Redesigning a minibinder against Mobiluncus shikimate kinase

The surface that the binder covered on Mobiluncus shikimate kinase centred on a helix with a hydrophobic face. A loop beside it offered greasy side chains and backbone groups for hydrogen bonding, and charged residues lined the rim. Every structure and binding outcome described here was computed, and none was measured.

Target sequence: MSLPGARLQELAQAISPNLGLPVIGAEDFGSWSPHCAPAVFVLPSDVLESGATDRVEDFRHAGNPVFFLDLPWEDSWHAMNPENLRDPNGLPWRAAYRRLAKSRREQLMAHADHTVDVDGTFTELAHRLLKVITTNGYS

Starting binder sequence: MRSLAEILDPYSLPELKRLFRRMMRRLDRMERAGASKRAINRLLRAAYTTFMKIHGRAQAEAAR

Backbone model:
């Protein structure tokens, strides 16, 4: 999971061949149960807003690690295409997002087992995530 | 139990923006008044949900 803009679906697909696991997209996380086969699950961007927080904790308690991809709030802001938020009333949307994203980062980290820095190229990120997975014996 | 995201689904974009402005002003008041970290974080979570609804609606309108 991450702030918006981390390309989680693409990242999961990039690492899945090395893990030998299928990718289960965000639309299907709601049907997860302890009886599901092993997979790389993409958590939905609204996982904590959709009332799915208990499901994330059930997922973790079943022995499934959750990774937080620590995308900087600035990169998340740019990825959201912020020109579409222009408002004649002059609300400082970027400054508001900064406050919300910092709080959201803390919230997401509280539900994660591992935090992975998002810096450098997409390929470097995929390698870094695979290294965390293999170093902790999940594969 | 209904999530805040579900509660906000019937709101129009102008209504969501008005609500968000009220939430942000309330956050400022709570911080000045020395409200608890827990109370501030609860409102920050609600404001984030509202912001993301606004963003989604703005993206959908721009795509038309």
């Amino acid at each position: 999971m991450s702030l918006p803009g981390a390309r989680l679906q693409e990242l999961a697909q990039a690492i899945s061949p090395n893990l030998g696991l299928p990718v289960i997209g965000a639309e299907d996380f709601g049907s997860w149960s302890p009886h599901c086969a092993p997979a790389v699950f993409v958590l939905p961007s609204d996982v904590l807003e959709s009332g799915a927080t208990d499901r994330v904790e059930d997922f973790r308690h079943a022995g499934n690690p959750v990774f937080f991809l620590d995308l900087p709030w600035e990169d998340s802001w740019h990825a959201m295409n912020p020109e579409n938020l222009r408002d004649p009333n002059g609300l400082p949307w970027r400054a508001a997002y900064r406050r919300l994203a910092k709080s959201r980062r803390e919230q997401l980290m509280a539900h994660a087992d591992h935090t992975v820095d998002v810096d450098g190229t997409f390929t470097e990120l995929a390698h870094r995530l695979l290294k965390v997975i293999t170093t902790n014996g999940y594969s | 139990m209904r999530s805040l995201a579900e509660i906000l689904d019937p709101y129009s974009l102008p209504e969501l923006k008005r609500l968000f402005r009220r939430m942000m002003r309330r956050l400022d008041r709570m911080e000045r008044a020395g409200a608890s970290k827990r109370a501030i974080n609860r409102l920050l979570r609600a404001a984030y949900t509202t912001f993301m609804k606004i963003h989604g609606r703005a993206q959908a309108e721009a795509a038309r």

The 64-residue binder laid its second and third helices across the target's W93, A96, Y97 and L100. Each mutant was built on the running best, initially the starting design. Throughout, mutated positions belong to the binder, and the residues they touch belong to the target.

The first mutant changed L to F at position 27, N to L at 41, L to R at 44 and A to L at 58. L27 had grazed R99 and N41 had grazed S103, while L44 rested on S103 and A58 on N84. This variant was predicted to engage the target far less strongly than the running best. R44 hydrogen-bonded to S103, but the binder's R45 and A62 lost contacts, suggesting that the added bulk shifted the third helix.

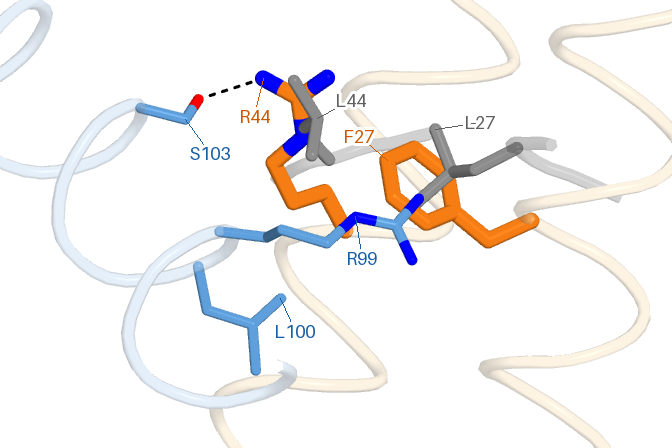
L to R at 44 and L to F at 27 near R99, L100 and S103, with old side chains gray, new ones orange and target residues blue. Only one of the repeated predictions is pictured each time, with dashes for its possible hydrogen bonds; the discussion ignores those that don't recur across predictions.

The second mutant changed S to D at position 3, L to F at 4, M to I at 24 and T to K at 49. S3 had touched S50, M24 had touched A96, and the other two had brushed E49. The prediction was for looser binding than the running best. K49 reached E49, but I24 only skimmed A96, perhaps because branched isoleucine lacks methionine's reach.

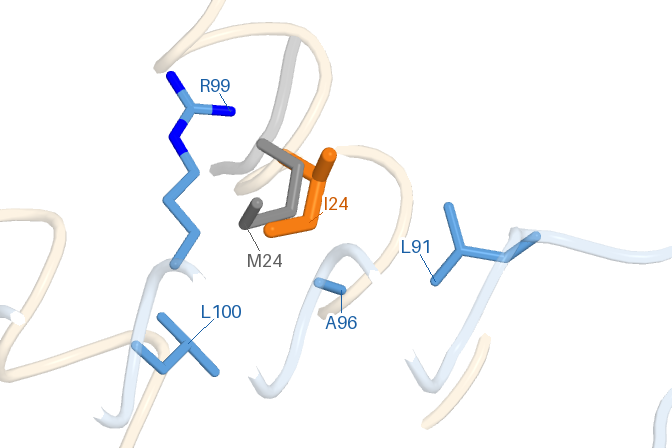
M to I at 24 near the target's A96, R99 and L100.

Next came D to Y at position 28, Y to I at 48 and T to K at 49. D28 had formed a salt bridge with R99, Y48 had lain against E49 and R104, and T49 had grazed E49. This binder was a much weaker predicted hit. It could not be placed reliably, so the loss of a charge pair and an aromatic ring at 48 was only a possible cause.

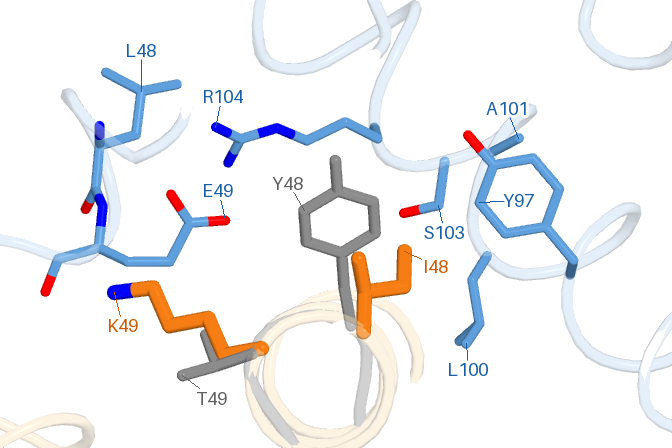
Y to I at 48 and T to K at 49, overlaid on the earlier pose near the target's E49 and R104.

The fourth mutant changed S to G at position 3, L to K at 27, L to Y at 44 and I to T at 54. The old residues had met S50, R99 (faintly), S103 and W93, respectively. The variant was expected to engage far less strongly. Its pose was uncertain, leaving no contacts to explain the result, although a lysine near R99 might be repelled.

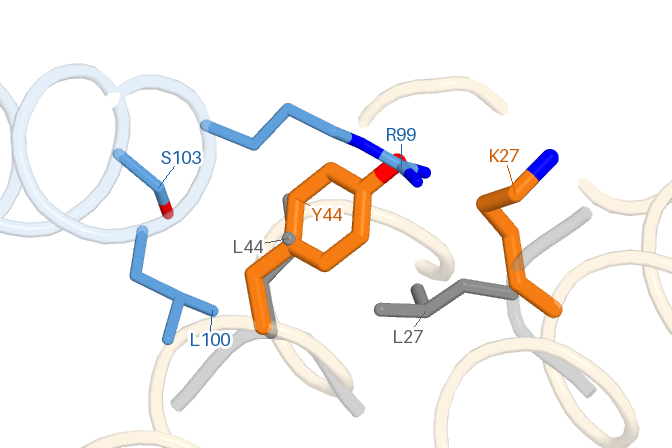
L to Y at 44 and L to K at 27, overlaid on the earlier pose near the target's R99 and S103.

The fifth mutant changed A to I at position 47, Y to F at 48, A to M at 58 and Q to E at 59. A47 had grazed L100, Y48 had touched E49 and R104, and A58 and Q59 had met N84, the latter through a hydrogen bond. Modelled binding was looser. I47 settled against L100 and F48 against P4 and R104, but E59 lost the hydrogen bond, which may have outweighed the added packing.

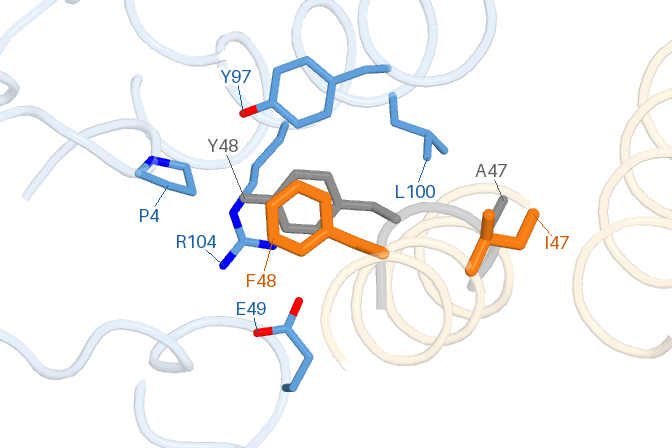
Y to F at 48 and A to I at 47 near the target's P4, L100 and R104.

The sixth mutant combined K to I at position 17, N to D at 41 and Y to F at 48. K17 had paired with D87 and leaned on W93, N41 had brushed S103, and Y48 had met E49 and R104. The predicted hit was comparable to the running best, which was retained. I17 kept only W93, D41 reached Q107, and F48 traded E49 for P4. The lost salt bridge was apparently dispensable or compensated.

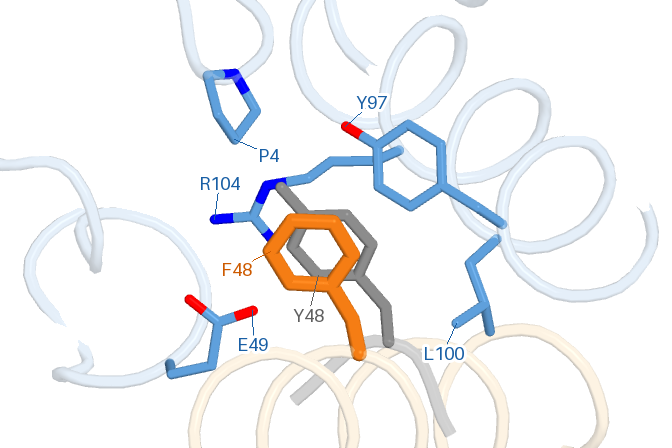
Y to F at 48 near the target's P4, E49 and R104.

The seventh mutant changed E to D at position 6, P to E at 14, Y to F at 48 and H to R at 55. E6 and P14 had lacked lasting contacts, Y48 had met E49 and R104, and H55 had touched L85 and hydrogen-bonded to the M80 backbone. The variant was predicted to engage less strongly. R55 touched M80 without that bond, and the binder's Q59 lost its bond to N84. Arginine was plausibly too long for this loop.

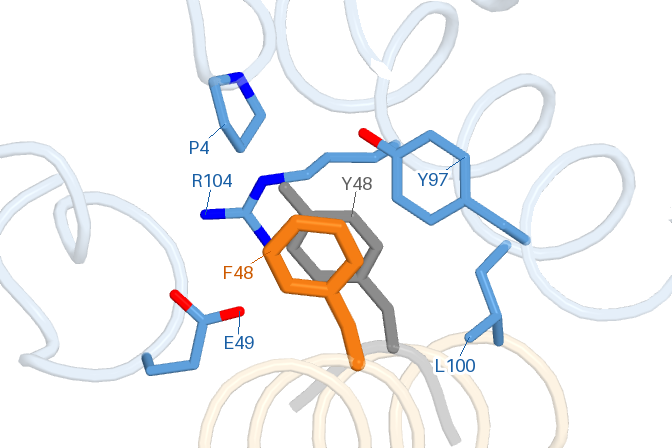
Y to F at 48 beside the target's P4, Y97 and R104.

The eighth mutant changed S to Q at position 3, F to H at 20, D to E at 28 and Q to A at 59. F20 had nestled among L91, W93, A96 and L100, while the others had met S50, R99 and N84, respectively. Computed binding was far looser. H20 retained only W93, and the salt bridge at 28 and hydrogen bond at 59 vanished. A polar ring probably suited the greasy patch poorly, though any of these losses could have mattered.

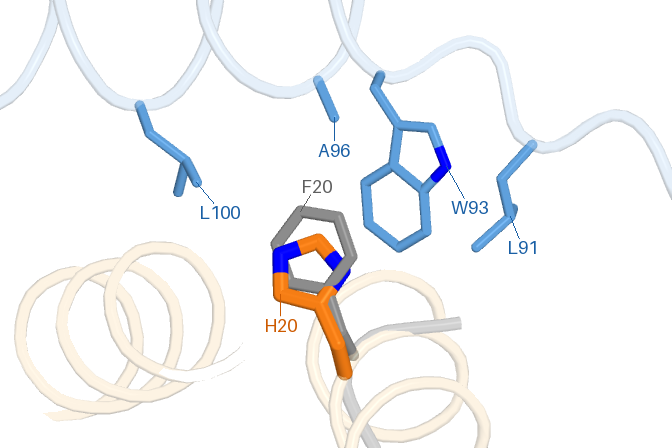
F to H at 20 among the target's L91, W93, A96 and L100.

The ninth mutant changed S to T at position 3, Y to F at 48 and F to L at 51. S3 had touched S50, Y48 had met E49 and R104, and F51 had spanned L85, W93, Y97 and L100. This binder was a much weaker hit in the model. T3 left the target, L51 lost L85, and the binder's M52 lost P4, so several small losses may have added up.

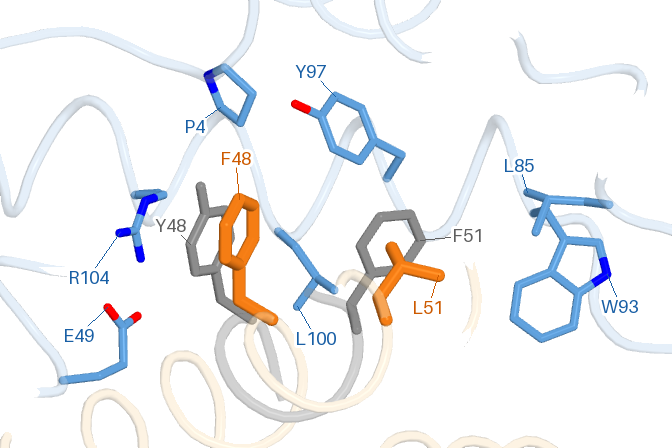
F to L at 51 and Y to F at 48 near the target's L85, W93, Y97 and R104.

The tenth mutant changed F to M at position 20, R to A at 21, E to L at 31 and A to F at 47. F20 had covered the hydrophobic patch, R21 and E31 had paired with D87 and R99, and A47 had grazed L100. The variant was expected to engage far less strongly. No dependable pose emerged, but removing a central ring and two charge pairs could have unseated the second helix.

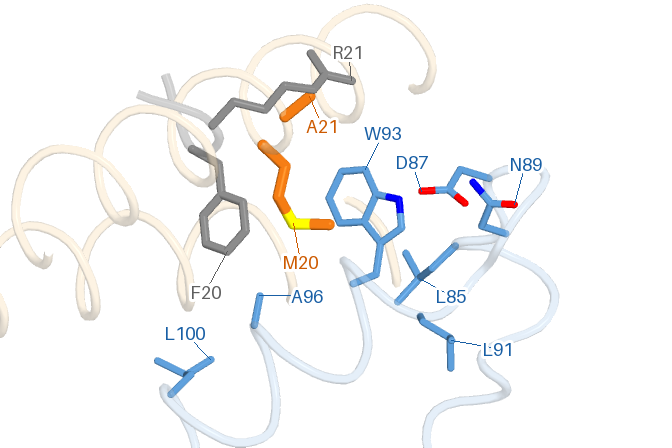
F to M at 20 and R to A at 21, overlaid on the earlier pose near the target's D87, L91 and W93.

The eleventh mutant changed R to I at position 45, Y to F at 48, H to N at 55 and Q to N at 59. R45 had touched Q107, Y48 had met E49 and R104, and H55 and Q59 had hydrogen-bonded to M80 and N84. Predicted binding was tighter, and this became the running best. I45 covered L48, E49 and Q107, while F48 lay among P4, Y97, L100 and R104. N55 kept the M80 backbone bond, and N59 bonded to N84 and the backbones of M80 and N81. Short amides seemed to fit the loop while nonpolar packing broadened, but no single mutation could be credited.

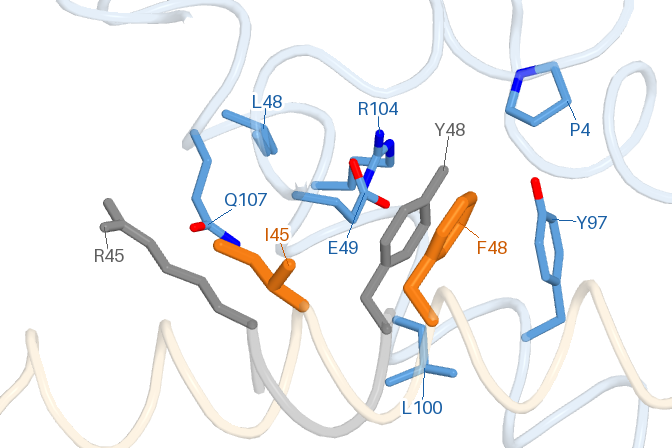
Y to F at 48 and R to I at 45 near the target's P4, L48, Y97 and Q107.

The twelfth mutant changed L to Q at position 44, F to M at 51, M to I at 52 and A to P at 62. L44 had touched S103, F51 the cluster around W93, M52 both P4 and M80, and A62 the loop's N84. The modelled hit was comparable, and the mutations were not kept. Q44 hydrogen-bonded to S103 and Q107, possibly offsetting thinner packing at the other three positions.

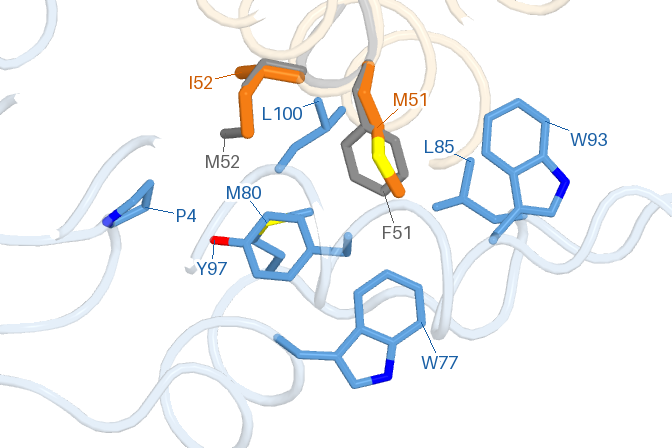
F to M at 51 and M to I at 52 near the target's P4, M80 and W93.

The thirteenth mutant changed N to Q at position 41, L to A at 44 and F to L at 51. N41 had touched Q107, L44 had touched S103, and F51 had spanned W77, M80, L85, W93, Y97 and L100. The variant was predicted to engage more strongly and became the running best. Q41 kept Q107, A44 made only glancing contacts, and L51 held just W93 and Y97, but the binder's M24 gained A96 and its N55 packed against M80. Smaller side chains may have let the helices settle. Since L51 had also appeared in the ninth mutant, its value probably depended on the accompanying residues.

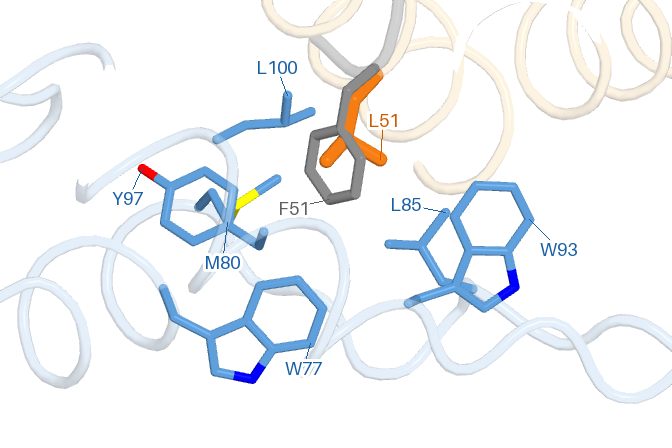
F to L at 51 near the target's W93, Y97 and L100.

The fourteenth mutant changed F to L at position 20, I to M at 45 and N to Q at 55. F20 had covered the hydrophobic patch, I45 had met L48, E49 and Q107, and N55 had bonded to M80. Computed binding was far looser than the running best. L20 lost A96 and L100, and M45 lost Q107. Q55 kept its bond, but the binder's N59 released N81, so both central packing and loop bonding may have suffered.

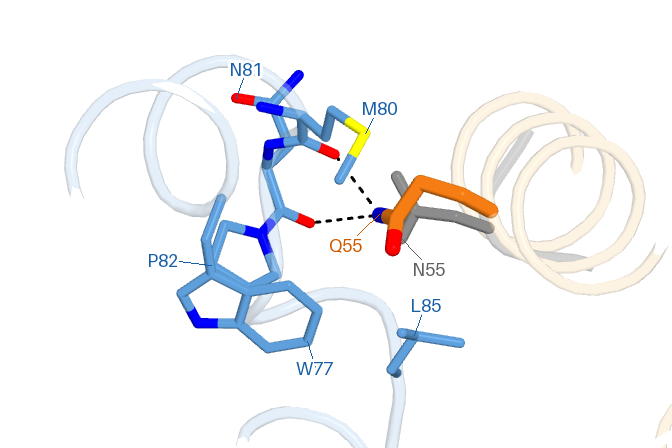
N to Q at 55 near the target's M80, N81 and L85.

The fifteenth mutant changed I to E at position 45, A to S at 47, M to D at 52 and A to L at 58. The old residues' partners had included L48, L100, M80 and N84, respectively. This binder was a much weaker predicted hit. E45 gained a salt bridge with R104 but lost its packing, and D52 scarcely reached M80. Carboxylates are costly to strip of water and probably made poor replacements for greasy contacts.

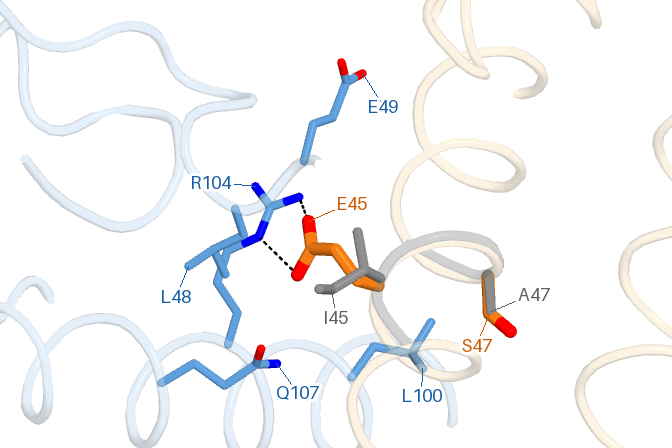
I to E at 45 and A to S at 47 near the target's L48, L100 and R104.

The sixteenth mutant changed K to D at position 17, R to Q at 21, M to V at 24 and N to Q at 55. K17 had touched W93, R21 had grazed N89 and L91, M24 had covered A96, R99 and L100, and N55 had bonded to M80. The variant was expected to engage far less strongly. D17 sat near the like-charged D87, and V24 merely brushed R99, suggesting repulsion and lost packing. Alongside Q55, the binder's N59 again released N81.

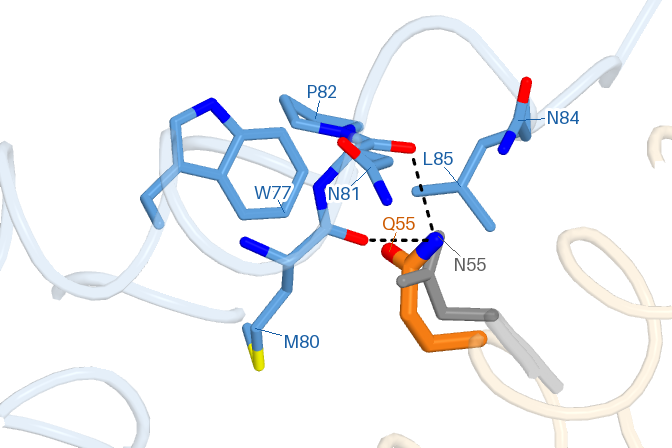
N to Q at 55 beside the target's M80, N81 and N84.

The seventeenth mutant changed M to I at position 24, L to F at 27, Q to M at 41 and L to I at 51. M24 had covered A96, R99 and L100, L27 had grazed the latter two, Q41 had met Q107, and L51 had touched W93 and Y97. Modelled binding was looser. M41 and I51 kept their partners and F27 leaned on R99, but I24 retained only L100, again hinting that methionine's reach mattered.

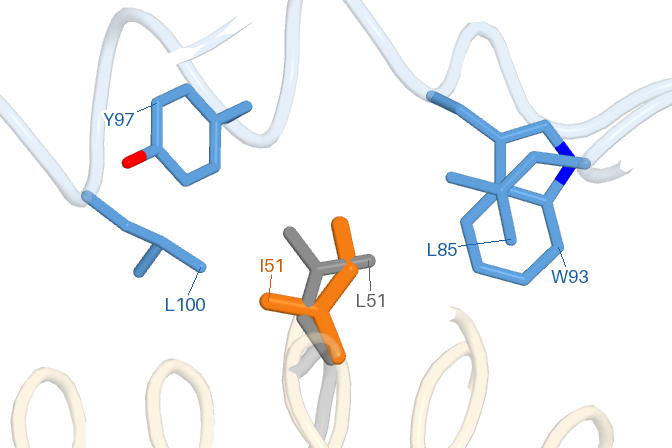
L to I at 51 near the target's W93 and Y97.

The eighteenth mutant changed D to N at position 28, A to L at 44, L to R at 51 and A to I at 62. D28 had paired with R99, A44 had skimmed L100 and S103, L51 had touched W93 and Y97, and A62 had met N84. The predicted hit was far weaker. Its placement was unreliable, though a charge in the hydrophobic centre and a lost salt bridge were plausible causes.

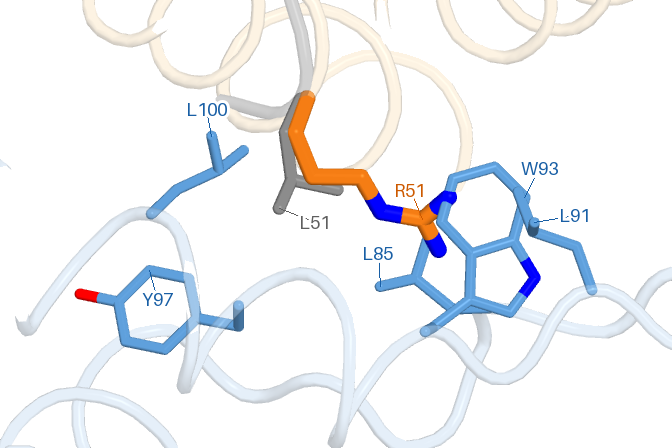
L to R at 51, overlaid on the earlier pose near the target's W93 and Y97.

The nineteenth mutant changed I to V at position 40, Q to N at 41 and T to V at 49. I40 had lacked a stable partner, Q41 had touched Q107, and T49 had hydrogen-bonded to E49. The variant was predicted to engage about as strongly as the running best, which was retained. N41 still touched Q107 and V49 rested on E49, suggesting that this hydrogen bond added little.

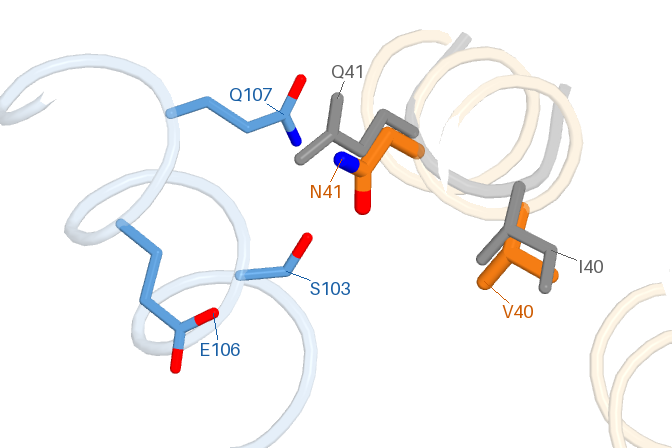
Q to N at 41 and I to V at 40 near the target's S103, E106 and Q107.

The best design overall was the thirteenth mutant, predicted to bind more tightly than the start. It carried I45, F48, N55 and N59 from the eleventh mutant, together with its own Q41, A44 and L51.

Final binder sequence: MRSLAEILDPYSLPELKRLFRRMMRRLDRMERAGASKRAIQRLAIAAFTTLMKINGRANAEAAR

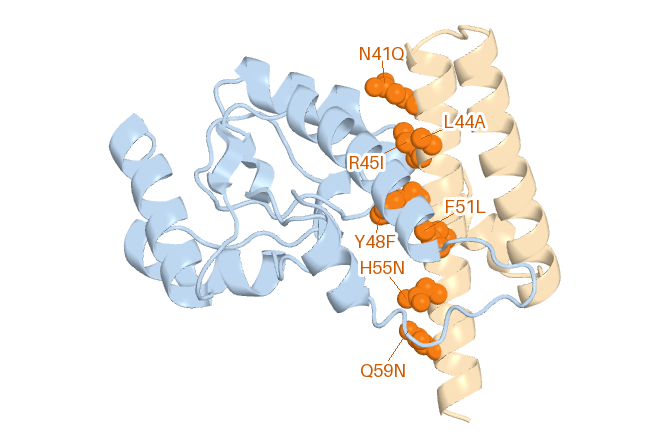
The final complex, with the target pale blue, the binder pale orange and side chains that differ from the start as orange spheres.

The predictions favored a hydrophobic centre, with the binder's aromatic F20 and flexible M24 over the target's A96 and L100, and its I45, F48 and M52 extending the packing toward L48, P4 and M80. Position 51 accepted F, M or L against the target's W93 and Y97, depending on context. Around this centre, they favored acidic binder residues at 28 and 31 facing R99, and short amides at 55 and 59 bonding to the target's loop backbone. Because mutations came in groups, the cautions remain inferences. Predicted binding was best in designs that kept F20 and D28 and avoided branched residues at 24, longer side chains at 55, a charge at 51, and acids at 17, 45 or 52.